Our starting design is an antibody Fv, modelled with loops from both of its chains resting on a largely helical patch of a bacterial carbonic anhydrase.

Here is the target: MRFCTVINCMDGRVQLPVIQYLQNRFNCEYVDVISEPGPNRILAEQTDSTLIASILSRLTISVDKHQSRQIAVVGHHDCAGNPVSKETQLEHLHKAVQFIARRYPEHTVIGLWVDENWRVEEVC

And here is the starting antibody: VH: QVQLQQSGPRLVRPSQTLSLTCAISGDSVSADDADWSWIRQSPSRGLEWLGRTTLKFSLLNDYAVSVKSRITVNPDTSRNQFTLQLNSVTPEDTALYYCAREPWKTGDFDIWGQGTLVTVSS VL: QSALTQPASVSGSPGQSITISCTGTSSDSLPRYFVSWYQQHPDKAPKVLLYEDSKRASGVSSRFSGSKSGNTASLTISGLQAEDQADYHCSSYITGEGDVFGGGTKLTVL

Folding the sequences together gives this model.
Amino acid sequence: MRFCTVINCMDGRVQLPVIQYLQNRFNCEYVDVISEPGPNRILAEQTDSTLIASILSRLTISVDKHQSRQIAVVGHHDCAGNPVSKETQLEHLHKAVQFIARRYPEHTVIGLWVDENWRVEEVC
Amino acid sequence: QVQLQQSGPRLVRPSQTLSLTCAISGDSVSADDADWSWIRQSPSRGLEWLGRTTLKFSLLNDYAVSVKSRITVNPDTSRNQFTLQLNSVTPEDTALYYCAREPWKTGDFDIWGQGTLVTVSS
Amino acid sequence: QSALTQPASVSGSPGQSITISCTGTSSDSLPRYFVSWYQQHPDKAPKVLLYEDSKRASGVSSRFSGSKSGNTASLTISGLQAEDQADYHCSSYITGEGDVFGGGTKLTVL
Repeated sequence: MRFCTVINCMDGRVQLPVIQYLQNRFNCEYVDVISEPGPNRILAEQTDSTLIASILSRLTISVDKHQSRQIAVVGHHDCAGNPVSKETQLEHLHKAVQFIARRYPEHTVIGLWVDENWRVEEVC
Repeated sequence: QVQLQQSGPRLVRPSQTLSLTCAISGDSVSADDADWSWIRQSPSRGLEWLGRTTLKFSLLNDYAVSVKSRITVNPDTSRNQFTLQLNSVTPEDTALYYCAREPWKTGDFDIWGQGTLVTVSS
Repeated sequence: QSALTQPASVSGSPGQSITISCTGTSSDSLPRYFVSWYQQHPDKAPKVLLYEDSKRASGVSSRFSGSKSGNTASLTISGLQAEDQADYHCSSYITGEGDVFGGGTKLTVL
């Protein structure tokens, strides 16, 4: 069985689109989900180091116990946890992806944007 | 104020292990907001990042491709320091070695140790 | 050879502006990851000037600015002063290699 991992927003509108995108993109059967409100902002601003450590702990479980080798981080249109412009959300997403990629150097790490039509685009 | 103080031998014989220590004051090696790196500098290769460690997530240690078969970077919480071990050294490992702090938030090397010149020769 | 290419030297007169480039040897290197810039005076450790392509580190003069376009990052120093004479290094994370520094640029203020 093949797993990949997503650090996704808790917003219900993005769950299925992101899972379906990743199953196709990474050819994985299962997607482990680490959920936060506005995870791109959380990982970019890093104002709560305990929360960052919790995210990394859950990610390490997915990598170590499920052998996940592909990781995605998500930003999306109309995100309550990150209520800023798309340009700012994409800056947060870029910074979040770089932070995760440096911690998982043998892994594929991508950033996903979910637009106003709930379509998924790989942006970094 | 955060300071990094380096220690270790200045001369190492070929084939032996280079060991350096970086003591941290004003911060904690175990804090969940920074990584800790070793970087070296030589006239022929300039600045060369070697590797980093994150105390809480030791599986996340990352090493430069050029040295990853020979390097280990380890934290020591009881002494608030971290170490470099570089095995099987050759004269090409002669360099000025720095330790540095790498904050998670900024991703740069914002605090550096004073540097330790290590010569590898017989 | 580094995956980041910098000119070996640049020079300028007091009061002038100069720009130091940093280019990835692979065309997709720098667009993916942020670039940092460091100043290094003789016999001193490097000091961070810029991070995240263009953000100034604490205490760094607004005379230092940065930008990135495509696969090339640039450090610009305006109003050159004698104290700016130093080596300047760029760095970035490079897929498959880890953190990488450019070869460095020696700035001479004439």

All the structures and binding changes we discuss come from computer prediction, and none is measured at the bench. Numbering runs sequentially along each chain, without an antibody scheme. I call the antibody's residues heavy-chain or light-chain; the others belong to the target.

Heavy-chain W104 lies against the target's I52, L56, F99 and R103, while heavy-chain F57 covers A53, L56 and S57. Heavy-chain D35, E102 and K68 form salt bridges with R103, R102 and E106, respectively. Light-chain Y33 and F34 sit along the helix between H94 and A101, where light-chain E52 pairs with K95. Each variant is built on the best design so far, the incumbent, and compared with it.

We begin with heavy-chain D to W at position 35 and light-chain F to L at position 34. Together they are predicted to diminish binding sharply. The aspartate pairs with R103, and the phenylalanine rests on H94, K95 and Q98, with a backbone hydrogen bond to Q98. Losing either the charge or the ring could be costly, but the variant cannot be placed reliably, so its new contacts are unknown.

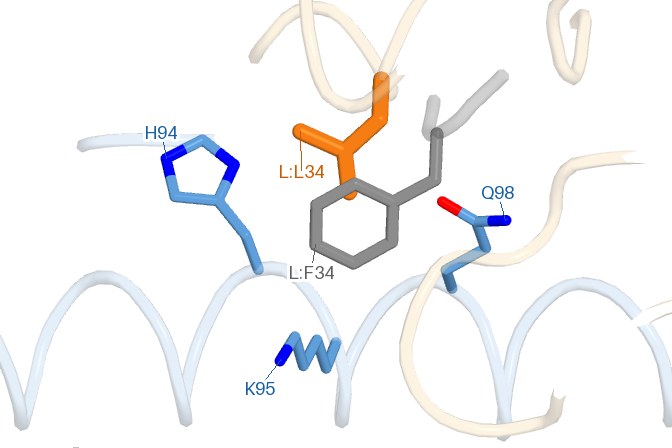
Light-chain F to L at position 34 beside H94, K95 and Q98, with the old side chain gray, the new one orange and target residues blue. Here and below, any dashes link polar atoms that lie close in one sampled model; the discussion ignores those that don't recur across predictions.

Next come heavy-chain K to H at position 105 and light-chain R to Y at position 32, which are expected to hurt badly. The lysine only grazes the target, whereas the arginine makes backbone hydrogen bonds with H94 and V109. That makes the arginine's loss a reasonable suspect, though with paired replacements and an uncertain pose we cannot tell.

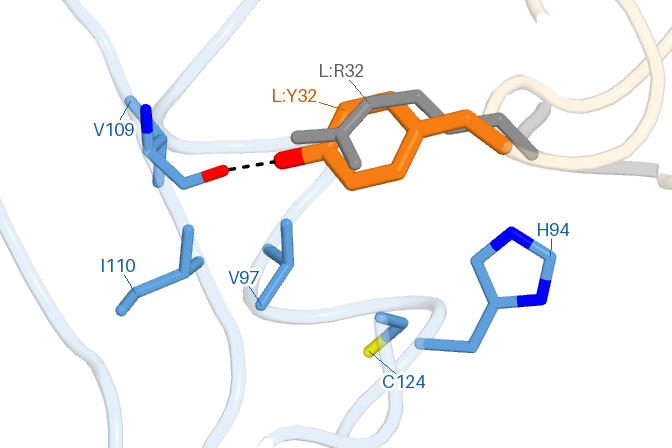
Light-chain R to Y at position 32, with the target's H94, V97, V109, I110 and C124.

Now take heavy-chain G to R at position 107 with light-chain Y to F at position 33. Predicted binding falls steeply. In the incumbent, the glycine's backbone hydrogen-bonds to R102, and the tyrosine leans on Q98 and A101. No trustworthy pose emerges for the variant, but an arginine would plausibly bring unwelcome bulk and positive charge next to R102.

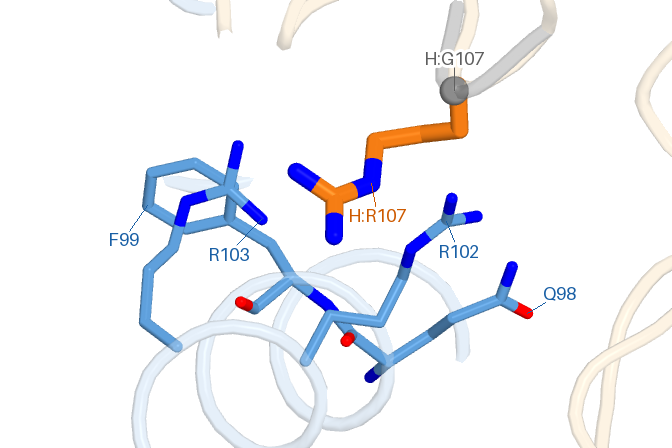
Heavy-chain G to R at position 107, with the variant laid onto the earlier design's pose near Q98, F99, R102 and R103.

Heavy-chain L to K at position 60 is predicted to boost binding greatly. The leucine touches Y104, while the lysine keeps no consistent contact, so its own contacts don't explain the gain. Perhaps a flexible, water-friendly side chain lets the loop settle differently: neighbouring heavy-chain L59, which starts against T60, now lies on R103 and Y104. This variant becomes the incumbent.

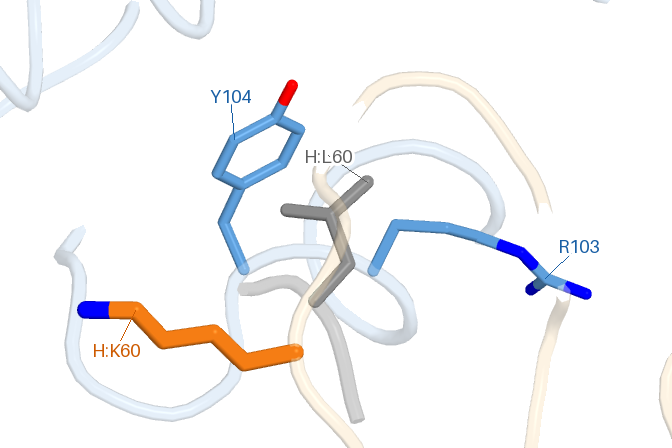
Heavy-chain L to K at position 60, near the target's R103 and Y104.

On that background we have heavy-chain K to Q at position 105 and light-chain E to L at position 52. The pair is expected to hurt a great deal. The glutamine keeps the lysine's contact with Q46 and adds a hydrogen bond to the backbone of E45, and heavy-chain K60 gains a salt bridge with E106. The leucine still touches K95 but cannot pair with its charge as the glutamate does, a loss that may outweigh those additions.

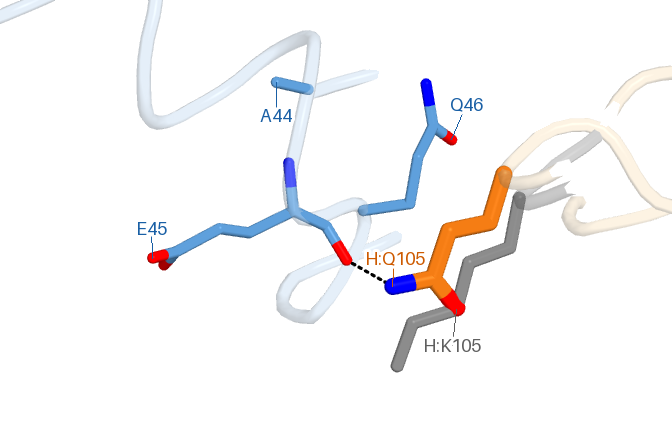
Heavy-chain K to Q at position 105, alongside the target's A44, E45 and Q46.

Heavy-chain D to E at position 35, together with heavy-chain F to Y at position 57, is predicted to diminish binding. The longer acid keeps the bridge to R103. The tyrosine stays on A53 and L56 and reaches S49 and I52, but the backbone hydrogen bond to T60 goes. Meanwhile L56 trades heavy-chain W104 for heavy-chain L59, and light-chain E52 loses its packing against K95. My reading is that the larger side chains disturb the wider fit.

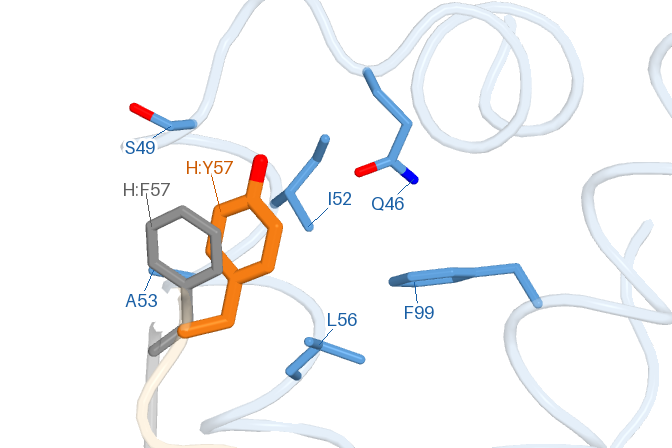
Heavy-chain F to Y at position 57, with the old binder laid onto the new pose near S49, I52, A53 and L56.

Consider heavy-chain K to Y at position 105 with light-chain K to V at position 55. This is expected to hurt severely. The tyrosine touches E45 as well as Q46, and the valine, which makes no lasting contact, removes a positive charge from beside K95. Both look harmless, and light-chain Y93 slipping off A101 hardly explains so large a drop. A lysine near the acidic E45 may matter more than its contacts suggest.

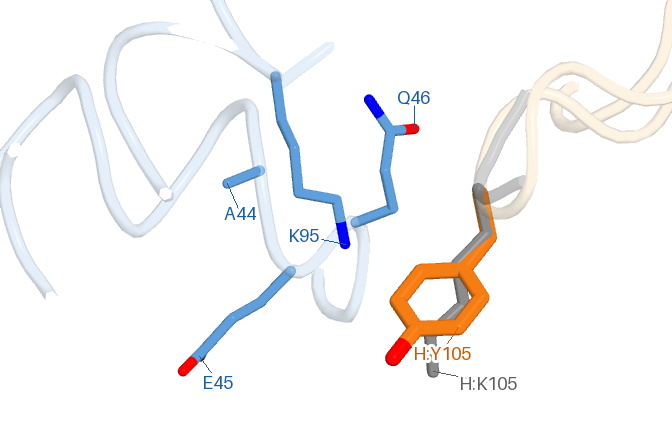
Heavy-chain K to Y at position 105, among the target's A44, E45, Q46 and K95.

Heavy-chain K to F at position 56, on its own, is predicted to diminish binding. The lysine has no stable partner, while the ring lands on A53 and L56. Covering a hydrophobic patch usually sounds attractive, so the contacts leave this result unexplained. The incumbent stays.

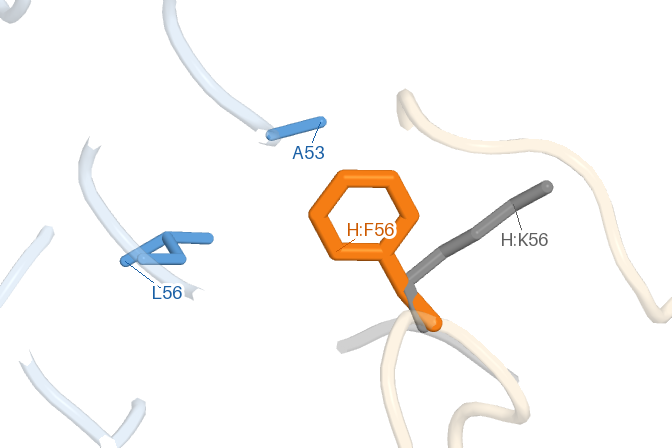
Heavy-chain K to F at position 56, next to the target's A53 and L56.

The next variant combines heavy-chain E to D at position 102 with light-chain D to E at position 99, and it is predicted to diminish binding strongly. Both acids form salt bridges with R102 before and after, and the new glutamate also lies against it. Shortening one acid and lengthening the other may strain the geometry, although the contacts themselves show no loss.

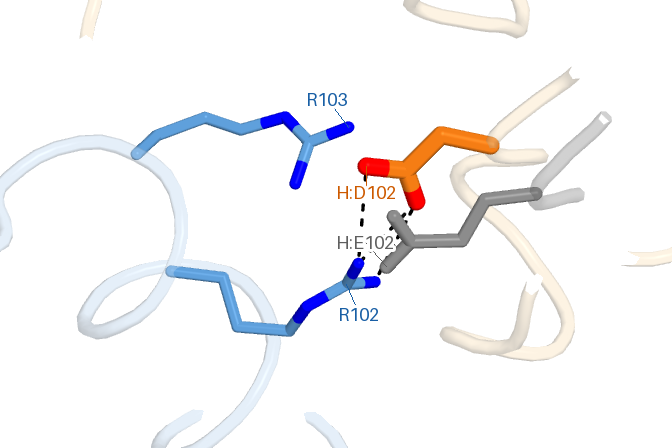
Heavy-chain E to D at position 102, with the target's R102 and R103.

Light-chain Y to F at position 33 and light-chain Y to W at position 93 leave predicted binding about level. The phenylalanine keeps Q98 and A101, while the tryptophan keeps R102 and exchanges A101 for P105. The hydroxyl at position 33 therefore seems dispensable, which points toward heavy-chain R107 as the trouble in the earlier pairing. Neither replacement is carried forward.

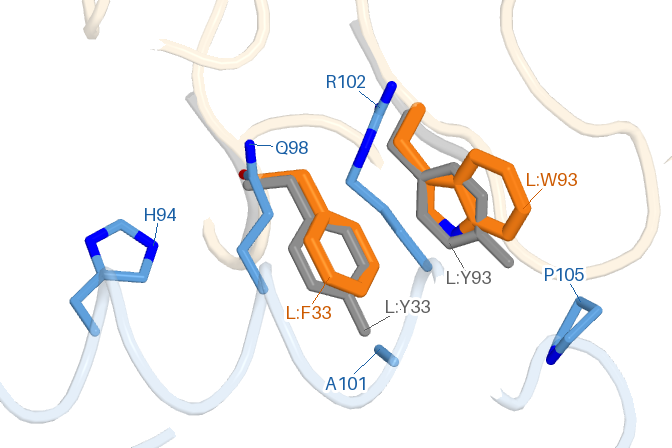
Light-chain Y to W at position 93 and Y to F at position 33, with H94, Q98, A101, R102 and P105.

Then we have heavy-chain S to E at position 58, which is expected to make little difference. Serine and glutamate both merely brush T60, so the added charge apparently finds nothing to pair with or repel. We keep the incumbent.

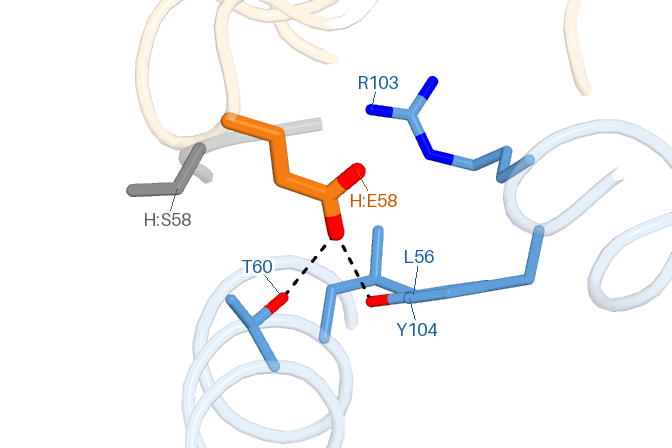
Heavy-chain S to E at position 58, near the target's L56, T60, R103 and Y104.

In the same loop, heavy-chain F to I at position 57 and L to W at position 59 are expected to hurt. The isoleucine touches A53 and S57, giving up L56 and the backbone hydrogen bond to T60. The tryptophan finds no regular contact where the leucine rests on R103 and Y104. Either loss could account for the decline.

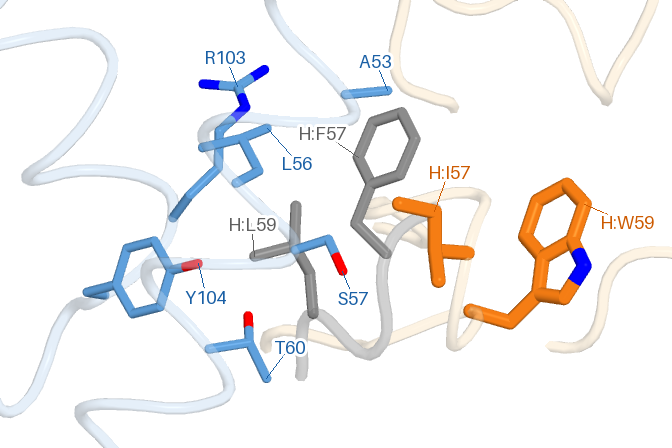
Heavy-chain F to I at position 57 and L to W at position 59, with A53, L56, S57, T60, R103 and Y104.

Now take heavy-chain F to P at position 57 with heavy-chain E to L at position 102. These are predicted to boost binding by a wide margin. The proline keeps only L56, and the leucine lies against R102 in place of a salt bridge. Around them, R103 loses heavy-chain D35 and W104 but gains backbone hydrogen bonds from heavy-chain K56 and S58, while heavy-chain D32 hydrogen-bonds to S49. Proline restricts a backbone and may favor this arrangement, but we cannot divide the credit. Both replacements enter the incumbent.

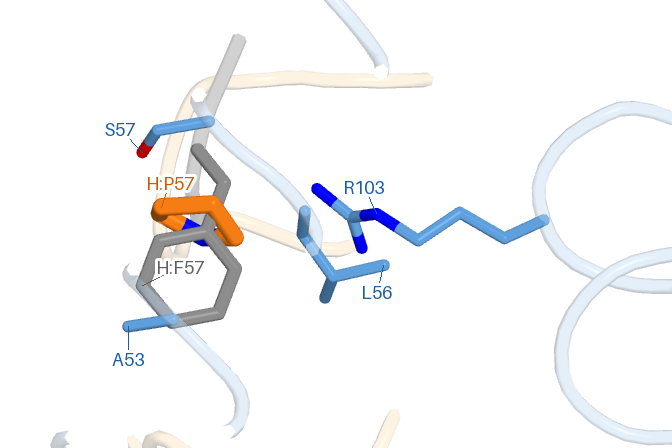
Heavy-chain F to P at position 57, beside the target's A53, L56, S57 and R103.

Heavy-chain K to F at position 56 and S to E at position 58 now come together, and they are expected to help. The phenylalanine keeps the backbone hydrogen bond to R103 and adds packing on S49 and A53. The glutamate gives up the serine's bond to R103 and only skims the target. Elsewhere, heavy-chain K105 gains a backbone hydrogen bond to K95, and heavy-chain K60 loses a contact with Y104. Taken singly on the earlier incumbent, the phenylalanine is unfavorable and the glutamate neutral, so the rearranged loop, or the pairing itself, probably changes their value. Both are kept.

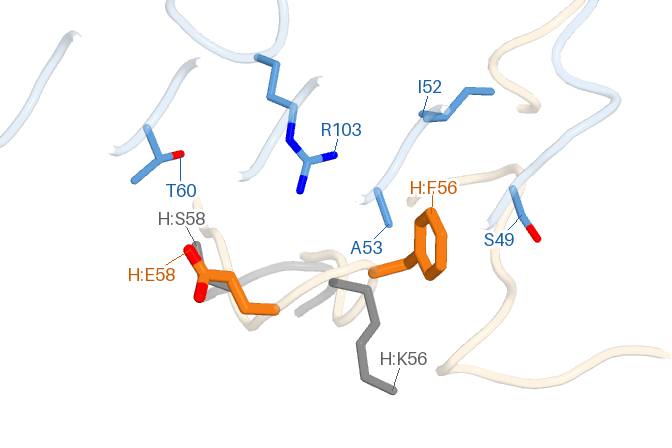
Heavy-chain K to F at position 56 and S to E at position 58, with S49, I52, A53, T60 and R103.

That variant is the best of the series, with predicted binding far above the start. It carries heavy-chain F56, P57, E58, K60 and L102, and an unchanged light chain.

Its sequence is: VH: QVQLQQSGPRLVRPSQTLSLTCAISGDSVSADDADWSWIRQSPSRGLEWLGRTTLFPELKNDYAVSVKSRITVNPDTSRNQFTLQLNSVTPEDTALYYCARLPWKTGDFDIWGQGTLVTVSS VL: QSALTQPASVSGSPGQSITISCTGTSSDSLPRYFVSWYQQHPDKAPKVLLYEDSKRASGVSSRFSGSKSGNTASLTISGLQAEDQADYHCSSYITGEGDVFGGGTKLTVL

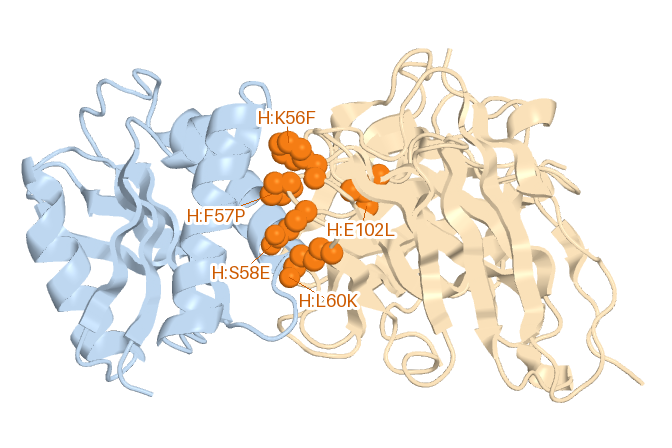
The whole final complex, with the target pale blue, the binder pale orange and side chains that differ from the start as orange spheres.

So what does this target want? At the S49 to L56 helix, the predictions favor heavy-chain P57, seen only with L102, and in that setting F56, accompanied by E58, whose own contact is slight. They prefer lysine to leucine at heavy-chain position 60. Around R102 they favor a mixture: packing from heavy-chain L102 and light-chain Y93, an acid at light-chain position 99, and the backbone of heavy-chain G107. Aromatic rings at heavy-chain position 104 and light-chain positions 33 and 34 cover more of that helix, and light-chain R32 holds the backbone of V109. Light-chain E52, light-chain K55 and heavy-chain K68 supply opposite charges for K95, E91 and E106.

The predictions argue against a bulky positive residue at heavy-chain position 107, and against replacing heavy-chain K105 or light-chain R32, F34 and E52, though each warning rests on paired replacements. They also favor judging a side chain within its own loop, since an added contact or a preserved salt bridge does not by itself mean better predicted binding.